Client: What surface of the target does the binder cover?

Consultant: A patch of strands and loops on Cupin 2 conserved barrel domain-containing protein, mixing hydrophobic and polar side chains. Every structure and every effect on binding here is a computed prediction, not a measurement.

Client: The target sequence is: MKVTRLFEDGNGQSHFEDVDIPLSDTEDIGRLSSVLQATGVIFRKTEGDYDFDWHPAPSRRLIVMLDGSVEITAGDGETRIFNTGDIVLAEDTQGRGHRSRAVDGKPRKSLFILLD

The starting antibody Fv is: VH: EVQLQESGPSLVKPSQTLSLTCSVTGDSSKIKAVSWIRKFPGNKLEYMGYINGAGDTSYHPSLKSRISITRDTSKNQHYLQLSSVTTEDTATYYCANLQFDYWGEGTLVTVSA VL: DIVLTQSPATLSVTPGDSVSLSCRASQSAADEFHWYQQKSHESPRLLIKYMLILESGIPSRFSGSGSGTDFTLSINSVETEDFGMYFCQQQNFKSTTFGGGTKLEIK

A model of the two together, with the target as the first chain:
Amino acid sequence: MKVTRLFEDGNGQSHFEDVDIPLSDTEDIGRLSSVLQATGVIFRKTEGDYDFDWHPAPSRRLIVMLDGSVEITAGDGETRIFNTGDIVLAEDTQGRGHRSRAVDGKPRKSLFILLD
Amino acid sequence: EVQLQESGPSLVKPSQTLSLTCSVTGDSSKIKAVSWIRKFPGNKLEYMGYINGAGDTSYHPSLKSRISITRDTSKNQHYLQLSSVTTEDTATYYCANLQFDYWGEGTLVTVSA
Amino acid sequence: DIVLTQSPATLSVTPGDSVSLSCRASQSAADEFHWYQQKSHESPRLLIKYMLILESGIPSRFSGSGSGTDFTLSINSVETEDFGMYFCQQQNFKSTTFGGGTKLEIK
Repeated sequence: MKVTRLFEDGNGQSHFEDVDIPLSDTEDIGRLSSVLQATGVIFRKTEGDYDFDWHPAPSRRLIVMLDGSVEITAGDGETRIFNTGDIVLAEDTQGRGHRSRAVDGKPRKSLFILLD
Repeated sequence: EVQLQESGPSLVKPSQTLSLTCSVTGDSSKIKAVSWIRKFPGNKLEYMGYINGAGDTSYHPSLKSRISITRDTSKNQHYLQLSSVTTEDTATYYCANLQFDYWGEGTLVTVSA
Repeated sequence: DIVLTQSPATLSVTPGDSVSLSCRASQSAADEFHWYQQKSHESPRLLIKYMLILESGIPSRFSGSGSGTDFTLSINSVETEDFGMYFCQQQNFKSTTFGGGTKLEIK
């Protein structure tokens, strides 16, 4: 199951990496990952004028796009757009971080799952 | 376990430069970015600025002309310099990580003739 | 810039009382709002992150609430170890600010 990882290198620059969450077959309920421990969940609605300059992720987290889109630029300059249903694992907590802004002036809804 | 510890002189004369060191010990991989905060007599906290894991700095506007935050990554040390001090700079100085969930013990610096 | 105004400046209570501490922001601050405790001769300690989430090791008698510009730290049944200073804090990529603090003291 694909997730985009946003991580830092040894020099504090962030990068994207596509990762697969391993899933295992079950008898009756489909394919499941191992249990991931979480410390909290934050529901977020972000307005269409959102444009934040370089900032780290406040803590290690999953960002689940529930509605709309976000543009994220990593420290290496790569820019990606994440749409409804996309999941980002943000781990860039200590270095330059990333930039994020709204797409097409539209608001979005997301879920933050805190992992630390 | 990770720890932060401030060190430096406890007394500085007016017009001199205040210089402090923040040392990160233990699991230093957990803290690569450091903020400086001070607490004045009367218990007011003031955020001063940071240096991140990439070496970028950000300073509070009221201090921007007098403050410098630097680091030595090989020593896991971060440095605060505040120039042209006055008695108004008397405070307890703390270093903390960027998330403010790890704090040093603080060091009292008195600015007095 | 966002100014955080805490009230009251001092709150005198007896152990066992329940209390609420107020922090008001000059403009919306909900995205990165946190509460800290500082006891005498100690460093600040993170209590509540993101308005609502207790930091690990913080007793469940502490809780946070609020929205937009008005935020509250609640302590249900104050214990003697809870006396000290309490600070609110907000952070965005442009600024970090602390409130002026509320001193919680024994009556």

How does it sit?

Consultant: Numbering runs sequentially along each chain, and residues without a VH or VL label are the target's. VH surrounds the loop carrying Gln94, while VL lies across Ile42, Phe52, Pro58 and Leu114. Each round is compared with the parent, the best design so far.

Client: Round one makes VH Lys32Arg and VH Asp56Glu. The lysine packs on Gln94 and makes a backbone hydrogen bond to it, while the aspartate grazes Arg96. What happens?

Consultant: The pair is predicted to bind better and becomes the parent. VH Arg32 keeps the lysine's contacts, and VH Glu56 packs on Arg96 and forms a salt bridge with it. The extra methylene plausibly brings the charge within reach, though neither mutation is tested alone.

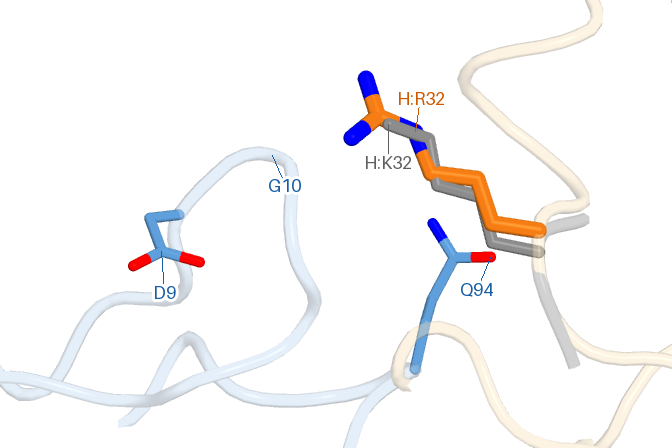
VH Lys32Arg near Asp9, Gly10 and Gln94, with the old side chain gray, the new one orange and target residues blue. Only one of the repeated predictions is pictured each time, with dashes for its possible hydrogen bonds; the text counts only contacts that most of the models share.

Client: Round two pairs VH Gly53Ala with VL Thr96Ser. The glycine shares a backbone-to-backbone hydrogen bond with Gln94, and the threonine has no steady contact.

Consultant: Predicted binding improves, so both carry forward. VH Ala53 keeps the bond and now packs on Gln94, as does VH Leu98. VL Ser96 stays off the target. A methyl group may fill a small gap beside the glutamine, but the serine could contribute indirectly.

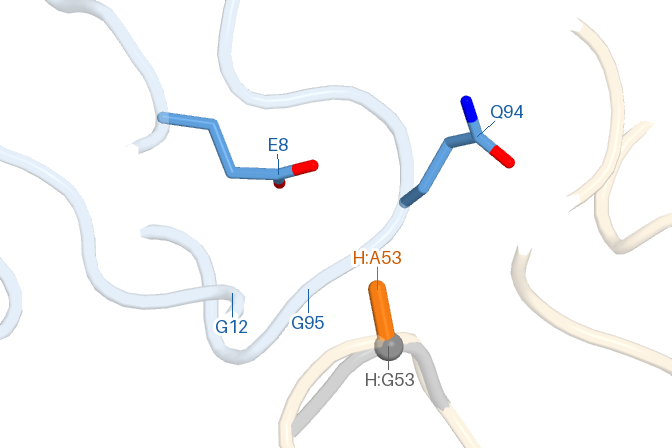
VH Gly53Ala with Glu8, Gly12, Gln94 and Gly95.

Client: What about VH Ser29Tyr with VL Ile53Leu? The serine makes a backbone hydrogen bond to Gln94, and in this parent the isoleucine brushes Thr39, Gly40 and Leu114.

Consultant: The variant is predicted to bind about as well, and the parent stays. Both new residues repeat the old contacts, though VL Phe93 loses its packing on Pro58. A backbone bond can survive a side-chain swap, which may explain the tolerance for tyrosine.

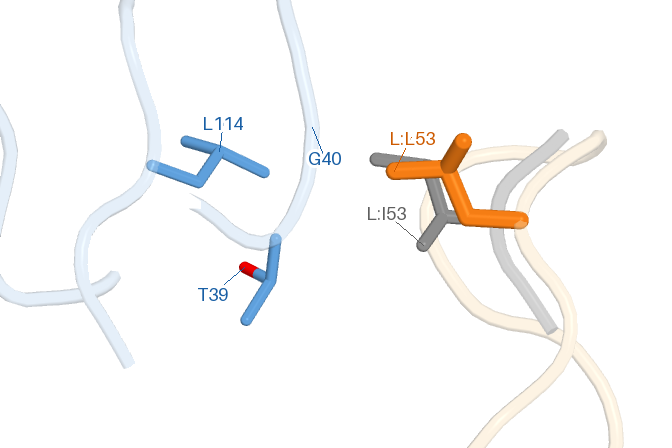
VL Ile53Leu beside Thr39, Gly40 and Leu114.

Client: Round four tries VH Glu56Tyr and VL Asp31Met. The glutamate has its packing and salt bridge with Arg96, while the aspartate touches nothing consistently.

Consultant: This one is predicted to bind far worse, with no reliable placement on the target, so there are no new contacts to read. Tyrosine cannot form the salt bridge, a likely cost, although the methionine may share responsibility.

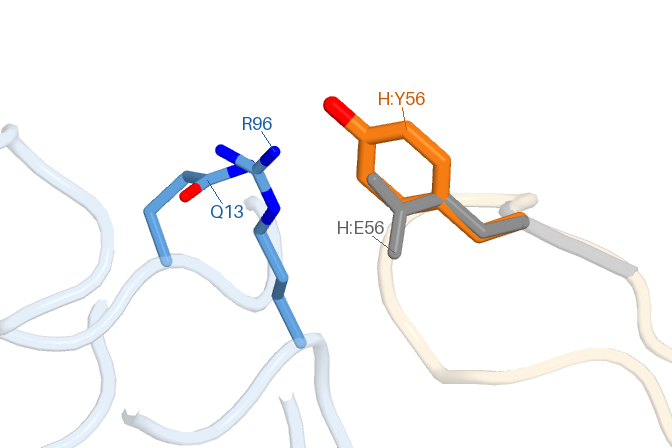
VH Glu56Tyr overlaid on the parent's pose, with Gln13 and Arg96.

Client: Round five combines VH Ile31Tyr, VH Glu56Tyr and VL Ile53Gln. The VH isoleucine grazes Gln94, the glutamate pairs with Arg96, and the VL isoleucine skims Thr39, Gly40 and Leu114.

Consultant: Predicted binding is far worse, and the complex has no dependable arrangement. Two rounds now share the tyrosine at VH 56 and this outcome. That suggests the acid matters, without clearing the other mutations.

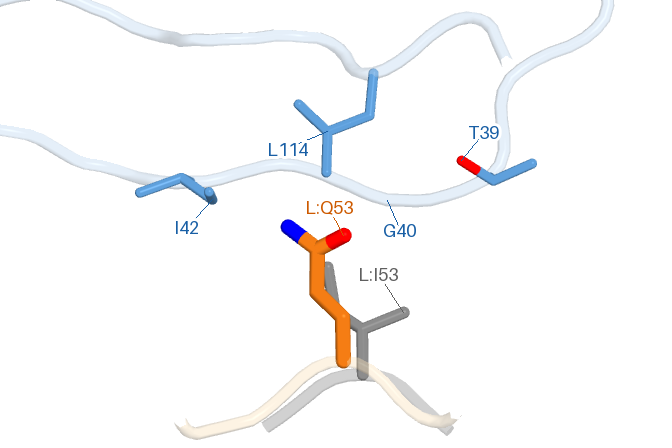
VL Ile53Gln overlaid on the parent's pose, with Thr39, Gly40, Ile42 and Leu114.

Client: And VH Leu98Pro with VL Ile53Val? The leucine packs on Gln94, and the isoleucine has those same three light contacts.

Consultant: They are predicted to bind worse. VH Pro98 has no steady contact, and VL Val53 only grazes Thr39. Both side chains reach less far, and proline may also distort CDR-H3.

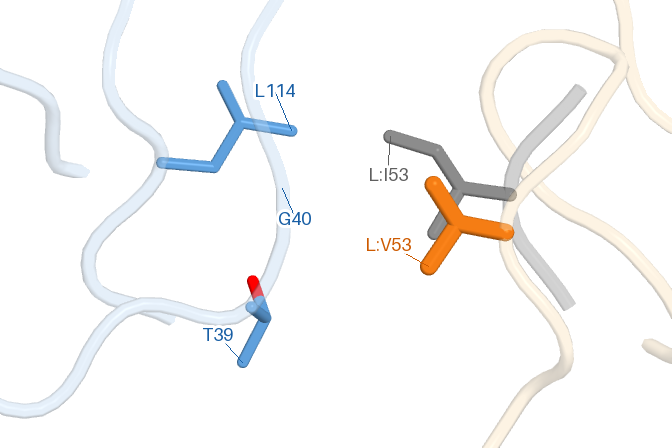
VL Ile53Val near Thr39, Gly40 and Leu114.

Client: Round seven makes VH Arg32Ser and VL Asp31Leu. In this parent the arginine has a salt bridge with Glu8 and a backbone hydrogen bond to Gln94. The aspartate has no stable partner.

Consultant: The prediction is for far worse binding. VH Ser32 hardly reaches Gln94, and two more hydrogen bonds go, from VH Ser29 to Gln94 and from VH Gln99 to the Pro58 backbone. VL Leu31 gains packing on Phe112 and VH Gln99 bonds to Gln94, but these apparently cannot offset a loosened CDR-H1.

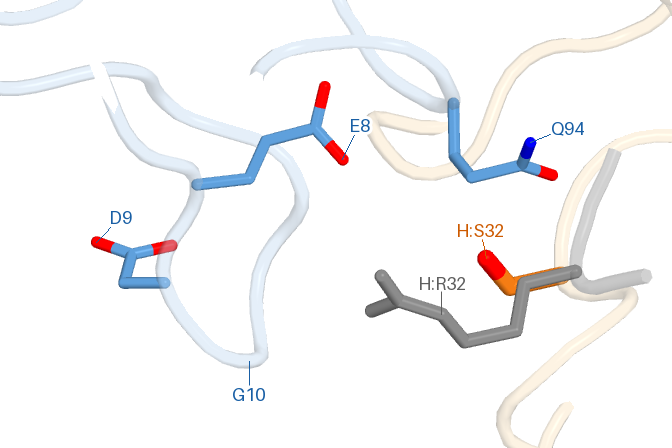
VH Arg32Ser with Glu8, Asp9, Gly10 and Gln94.

Client: How do VH Arg32Asn and VL Glu32Phe fare? The arginine engages Glu8 and Gln94, and the glutamate packs on Pro58.

Consultant: They are predicted to bind far worse, and no convincing pose emerges. Asparagine lacks arginine's length and charge, while phenylalanine may crowd Pro58. Either could be responsible.

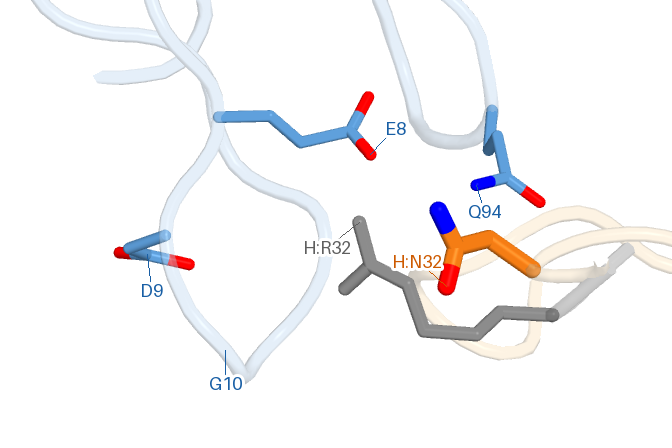
VH Arg32Asn overlaid on the parent's pose, with Glu8, Asp9, Gly10 and Gln94.

Client: Round nine brings VH Ala33Val and VH Ala53Leu. Both alanines pack on Gln94, and the second also bonds to its backbone.

Consultant: Far worse binding is predicted. Both replacements pack on Gln94 and make backbone hydrogen bonds to it, VH Leu53 reaches Gly12, and VL Asp31 gains a salt bridge with Arg44. However, VH Ser29 and VH Leu98 lose Gln94, and VH Gln99 loses its bond to the Thr93 backbone. The added bulk probably displaces the target loop from its other partners.

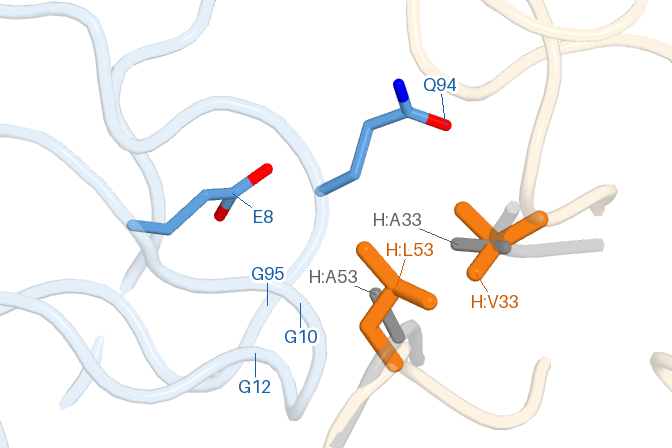
VH Ala53Leu and VH Ala33Val with Glu8, Gly10, Gly12, Gln94 and Gly95.

Client: Round ten has VH Ile31Val, VH Phe100Leu and VL Met51Ile. The isoleucine brushes Gln94, and the other two have no lasting contact.

Consultant: The trio is predicted to bind better and becomes the parent. VH Val31 still brushes Gln94, and the other two remain off the target. Elsewhere, VL Asp31 now packs on Ile42 and VL Ile53 on Thr39. The mutated residues' own contacts don't explain the gain, so a subtle repositioning of the loops is my guess.

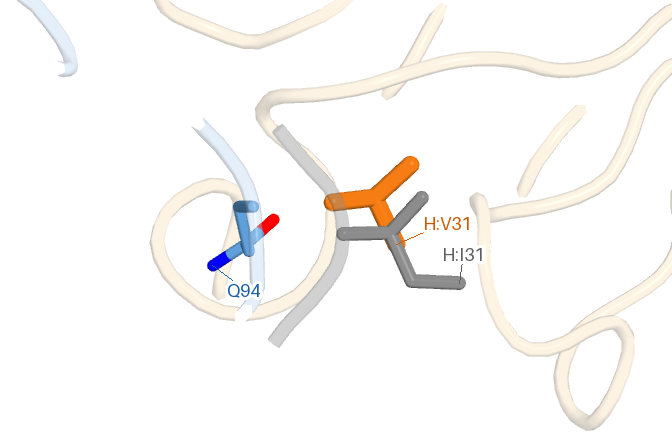
VH Ile31Val beside Gln94.

Client: What about VH Arg32Tyr with VL Glu32Gly? The arginine now packs on Gln94 and keeps its backbone hydrogen bond there, and the glutamate rests on Pro58.

Consultant: That variant is predicted to bind far worse. VH Tyr32 preserves both Gln94 contacts, but VL Gly32 loses Pro58. VL Asp31 and VL Ile53 lose their new packing, and VL Tyr50 trades a hydrogen bond to Ser59 for packing on Ile42. VL seems to slip without the glutamate side chain, though the missing VH charge may matter too.

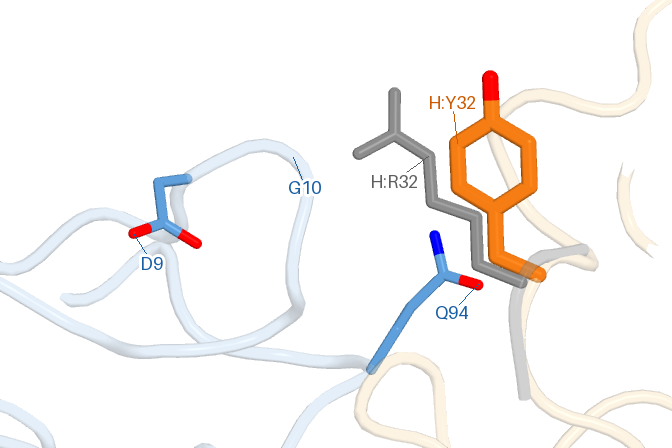
VH Arg32Tyr with Asp9, Gly10 and Gln94.

Client: Round twelve makes VH Arg32Gln, VH Ala53Ile and VL Phe93Arg. The arginine and alanine both pack and hydrogen-bond at Gln94, and the phenylalanine packs on Phe52 and His55.

Consultant: Together they are predicted to bind far worse. VH Gln32 keeps the bond but not the packing, VH Ile53 spreads onto Asn11 and Gly12, and VL Arg93 keeps only Phe52. VH Gln99 also loses its bond to the Pro58 backbone. Crowding at VH 53 would fit the leucine result, but lost aromatic packing or the VH 32 swap could explain it too.

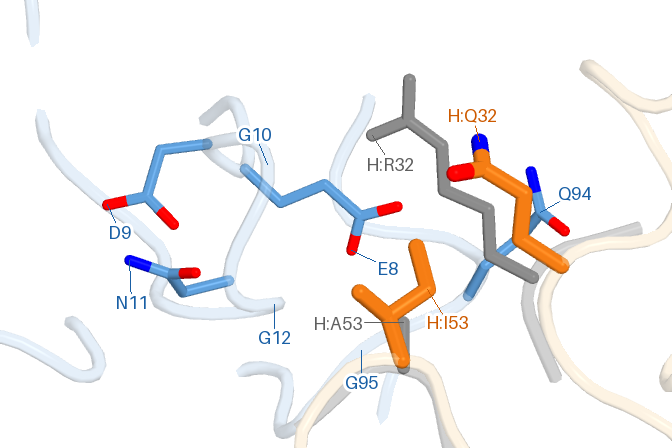
VH Ala53Ile and VH Arg32Gln with Glu8, Asp9, Gly10, Asn11, Gly12, Gln94 and Gly95.

Client: And VL Glu55Ala with VL Asn92Asp? Neither original residue holds a steady contact in this parent.

Consultant: Predicted binding is essentially unchanged, so the parent remains. Neither replacement engages the target, which probably explains why moving a negative charge between these sites matters little.

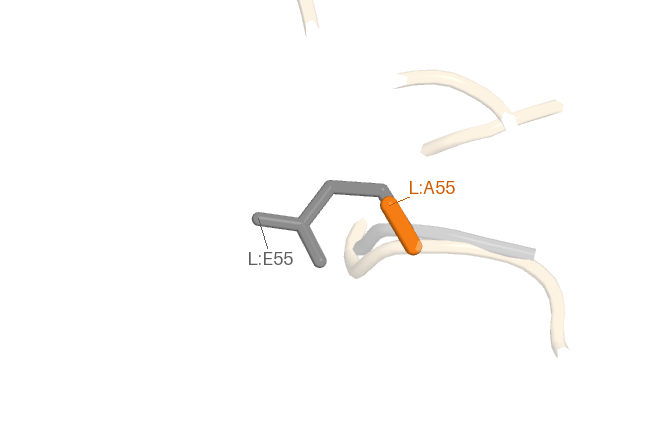
VL Glu55Ala, with no target residue close enough to draw.

Client: Round fourteen combines VH Leu98Glu, VL Asp31Asn and VL Tyr50Phe. The leucine grazes Pro56, Thr93 and Gln94, and the aspartate packs on Ile42. The tyrosine packs on Leu114 and hydrogen-bonds to Ser59.

Consultant: The design is predicted to bind far worse and finds no settled position. Phenylalanine lacks the hydroxyl that presumably bonds to Ser59, and glutamate may bury an unpaired charge. The three effects cannot be separated.

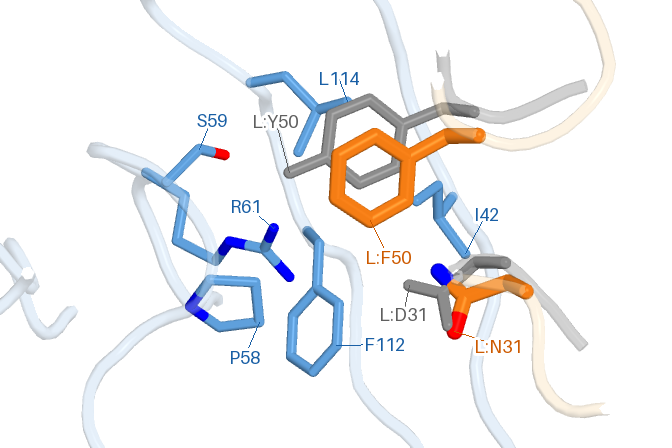
VL Tyr50Phe and VL Asp31Asn overlaid on the parent's pose, with Ile42, Pro58, Ser59, Arg61, Phe112 and Leu114.

Client: What of VH Arg32Ala with VH Asn52Leu? The arginine holds Gln94, while the asparagine packs on Gly95 and hydrogen-bonds to its backbone.

Consultant: Binding is predicted to be far worse, with no trustworthy pose. Alanine gives up the long side chain, and leucine's side chain cannot hydrogen-bond, so the target loop may lose two neighboring supports.

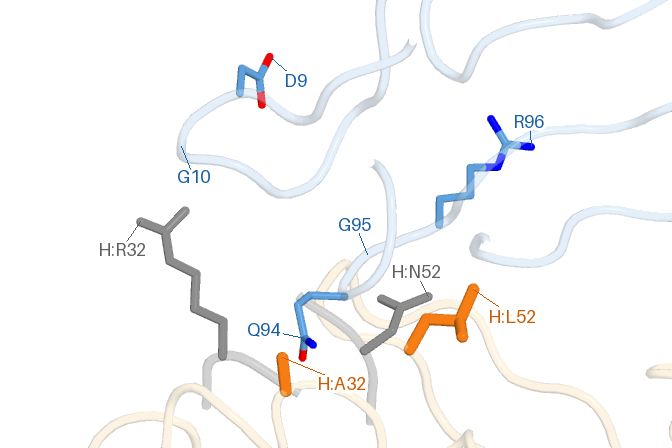
VH Asn52Leu and VH Arg32Ala with Asp9, Gly10, Gln94, Gly95 and Arg96.

Client: Round sixteen tries VH Val31Leu and VH Asn52Asp. The valine lightly touches Gln94, and the asparagine has its bond and packing at Gly95.

Consultant: These too are predicted to bind far worse, leaving the docking uncertain. Aspartate has asparagine's shape but, like leucine, lacks its side-chain hydrogen-bond donor. That fits a need for the amide, though both VH 52 swaps come with another mutation.

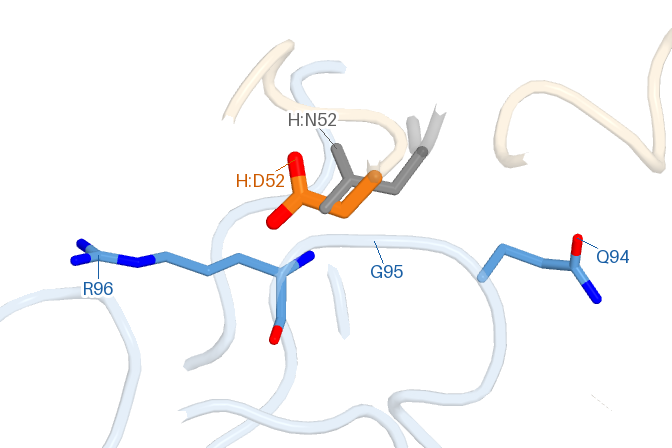
VH Asn52Asp with Gln94, Gly95 and Arg96.

Client: Round seventeen makes VH Lys30Ser, VH Ala54Gln and VH Leu98Gly. The lysine grazes Gln94, the alanine packs on Gly12, and the leucine skims Pro56, Thr93 and Gln94.

Consultant: The outcome is far worse predicted binding, without a credible pose. Glutamine may not fit against Gly12, and glycine may leave a gap or loosen CDR-H3.

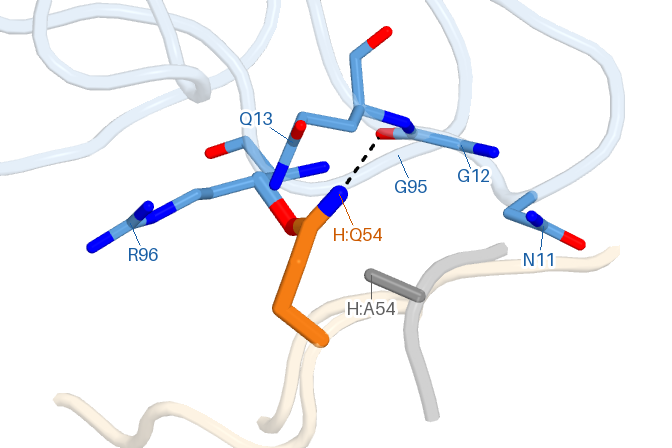
VH Ala54Gln with Asn11, Gly12, Gln13, Gly95 and Arg96.

Client: Which design comes out best?

Consultant: The parent from round ten, which has a confidently modelled interface and is predicted to bind far better than the start. It carries VH Ile31Val, Lys32Arg, Gly53Ala, Asp56Glu and Phe100Leu, plus VL Met51Ile and Thr96Ser.

Its sequence is: VH: EVQLQESGPSLVKPSQTLSLTCSVTGDSSKVRAVSWIRKFPGNKLEYMGYINAAGETSYHPSLKSRISITRDTSKNQHYLQLSSVTTEDTATYYCANLQLDYWGEGTLVTVSA VL: DIVLTQSPATLSVTPGDSVSLSCRASQSAADEFHWYQQKSHESPRLLIKYILILESGIPSRFSGSGSGTDFTLSINSVETEDFGMYFCQQQNFKSSTFGGGTKLEIK

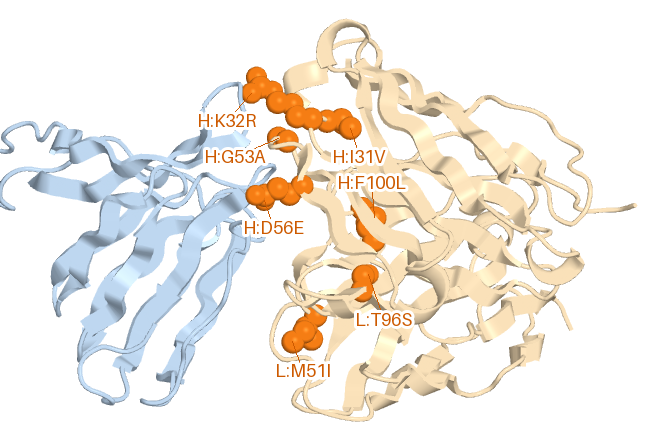
The whole complex, target pale blue and binder pale orange, with side chains that differ from the start as orange spheres.

Client: So what does this target want from a binder?

Consultant: The predictions favor a snug hold on the Gln94 loop, with backbone hydrogen bonds from VH Ser29, Arg32 and Ala53, and VH Gln99 bonding to the backbones of Thr93 and Pro58. They favor a long, basic side chain at VH 32, small alanines at VH 33, 53 and 54, an amide at VH 52 for Gly95, and glutamate at VH 56 for Arg96.

On VL, they favor Tyr50 against Ser59 and Leu114, aromatic Phe93 against Phe52 and His55, and Glu32 on Pro58, with Asp31 on Ile42 and Ile53 on Thr39. VH 29, VL 55 and VL 92 appear tolerant.

They argue against adding bulk around Gln94, removing the charge at VH 32 or 56, and replacing VH Asn52 or VH Leu98. Since mutations always come in groups, each preference is an inference from combined results.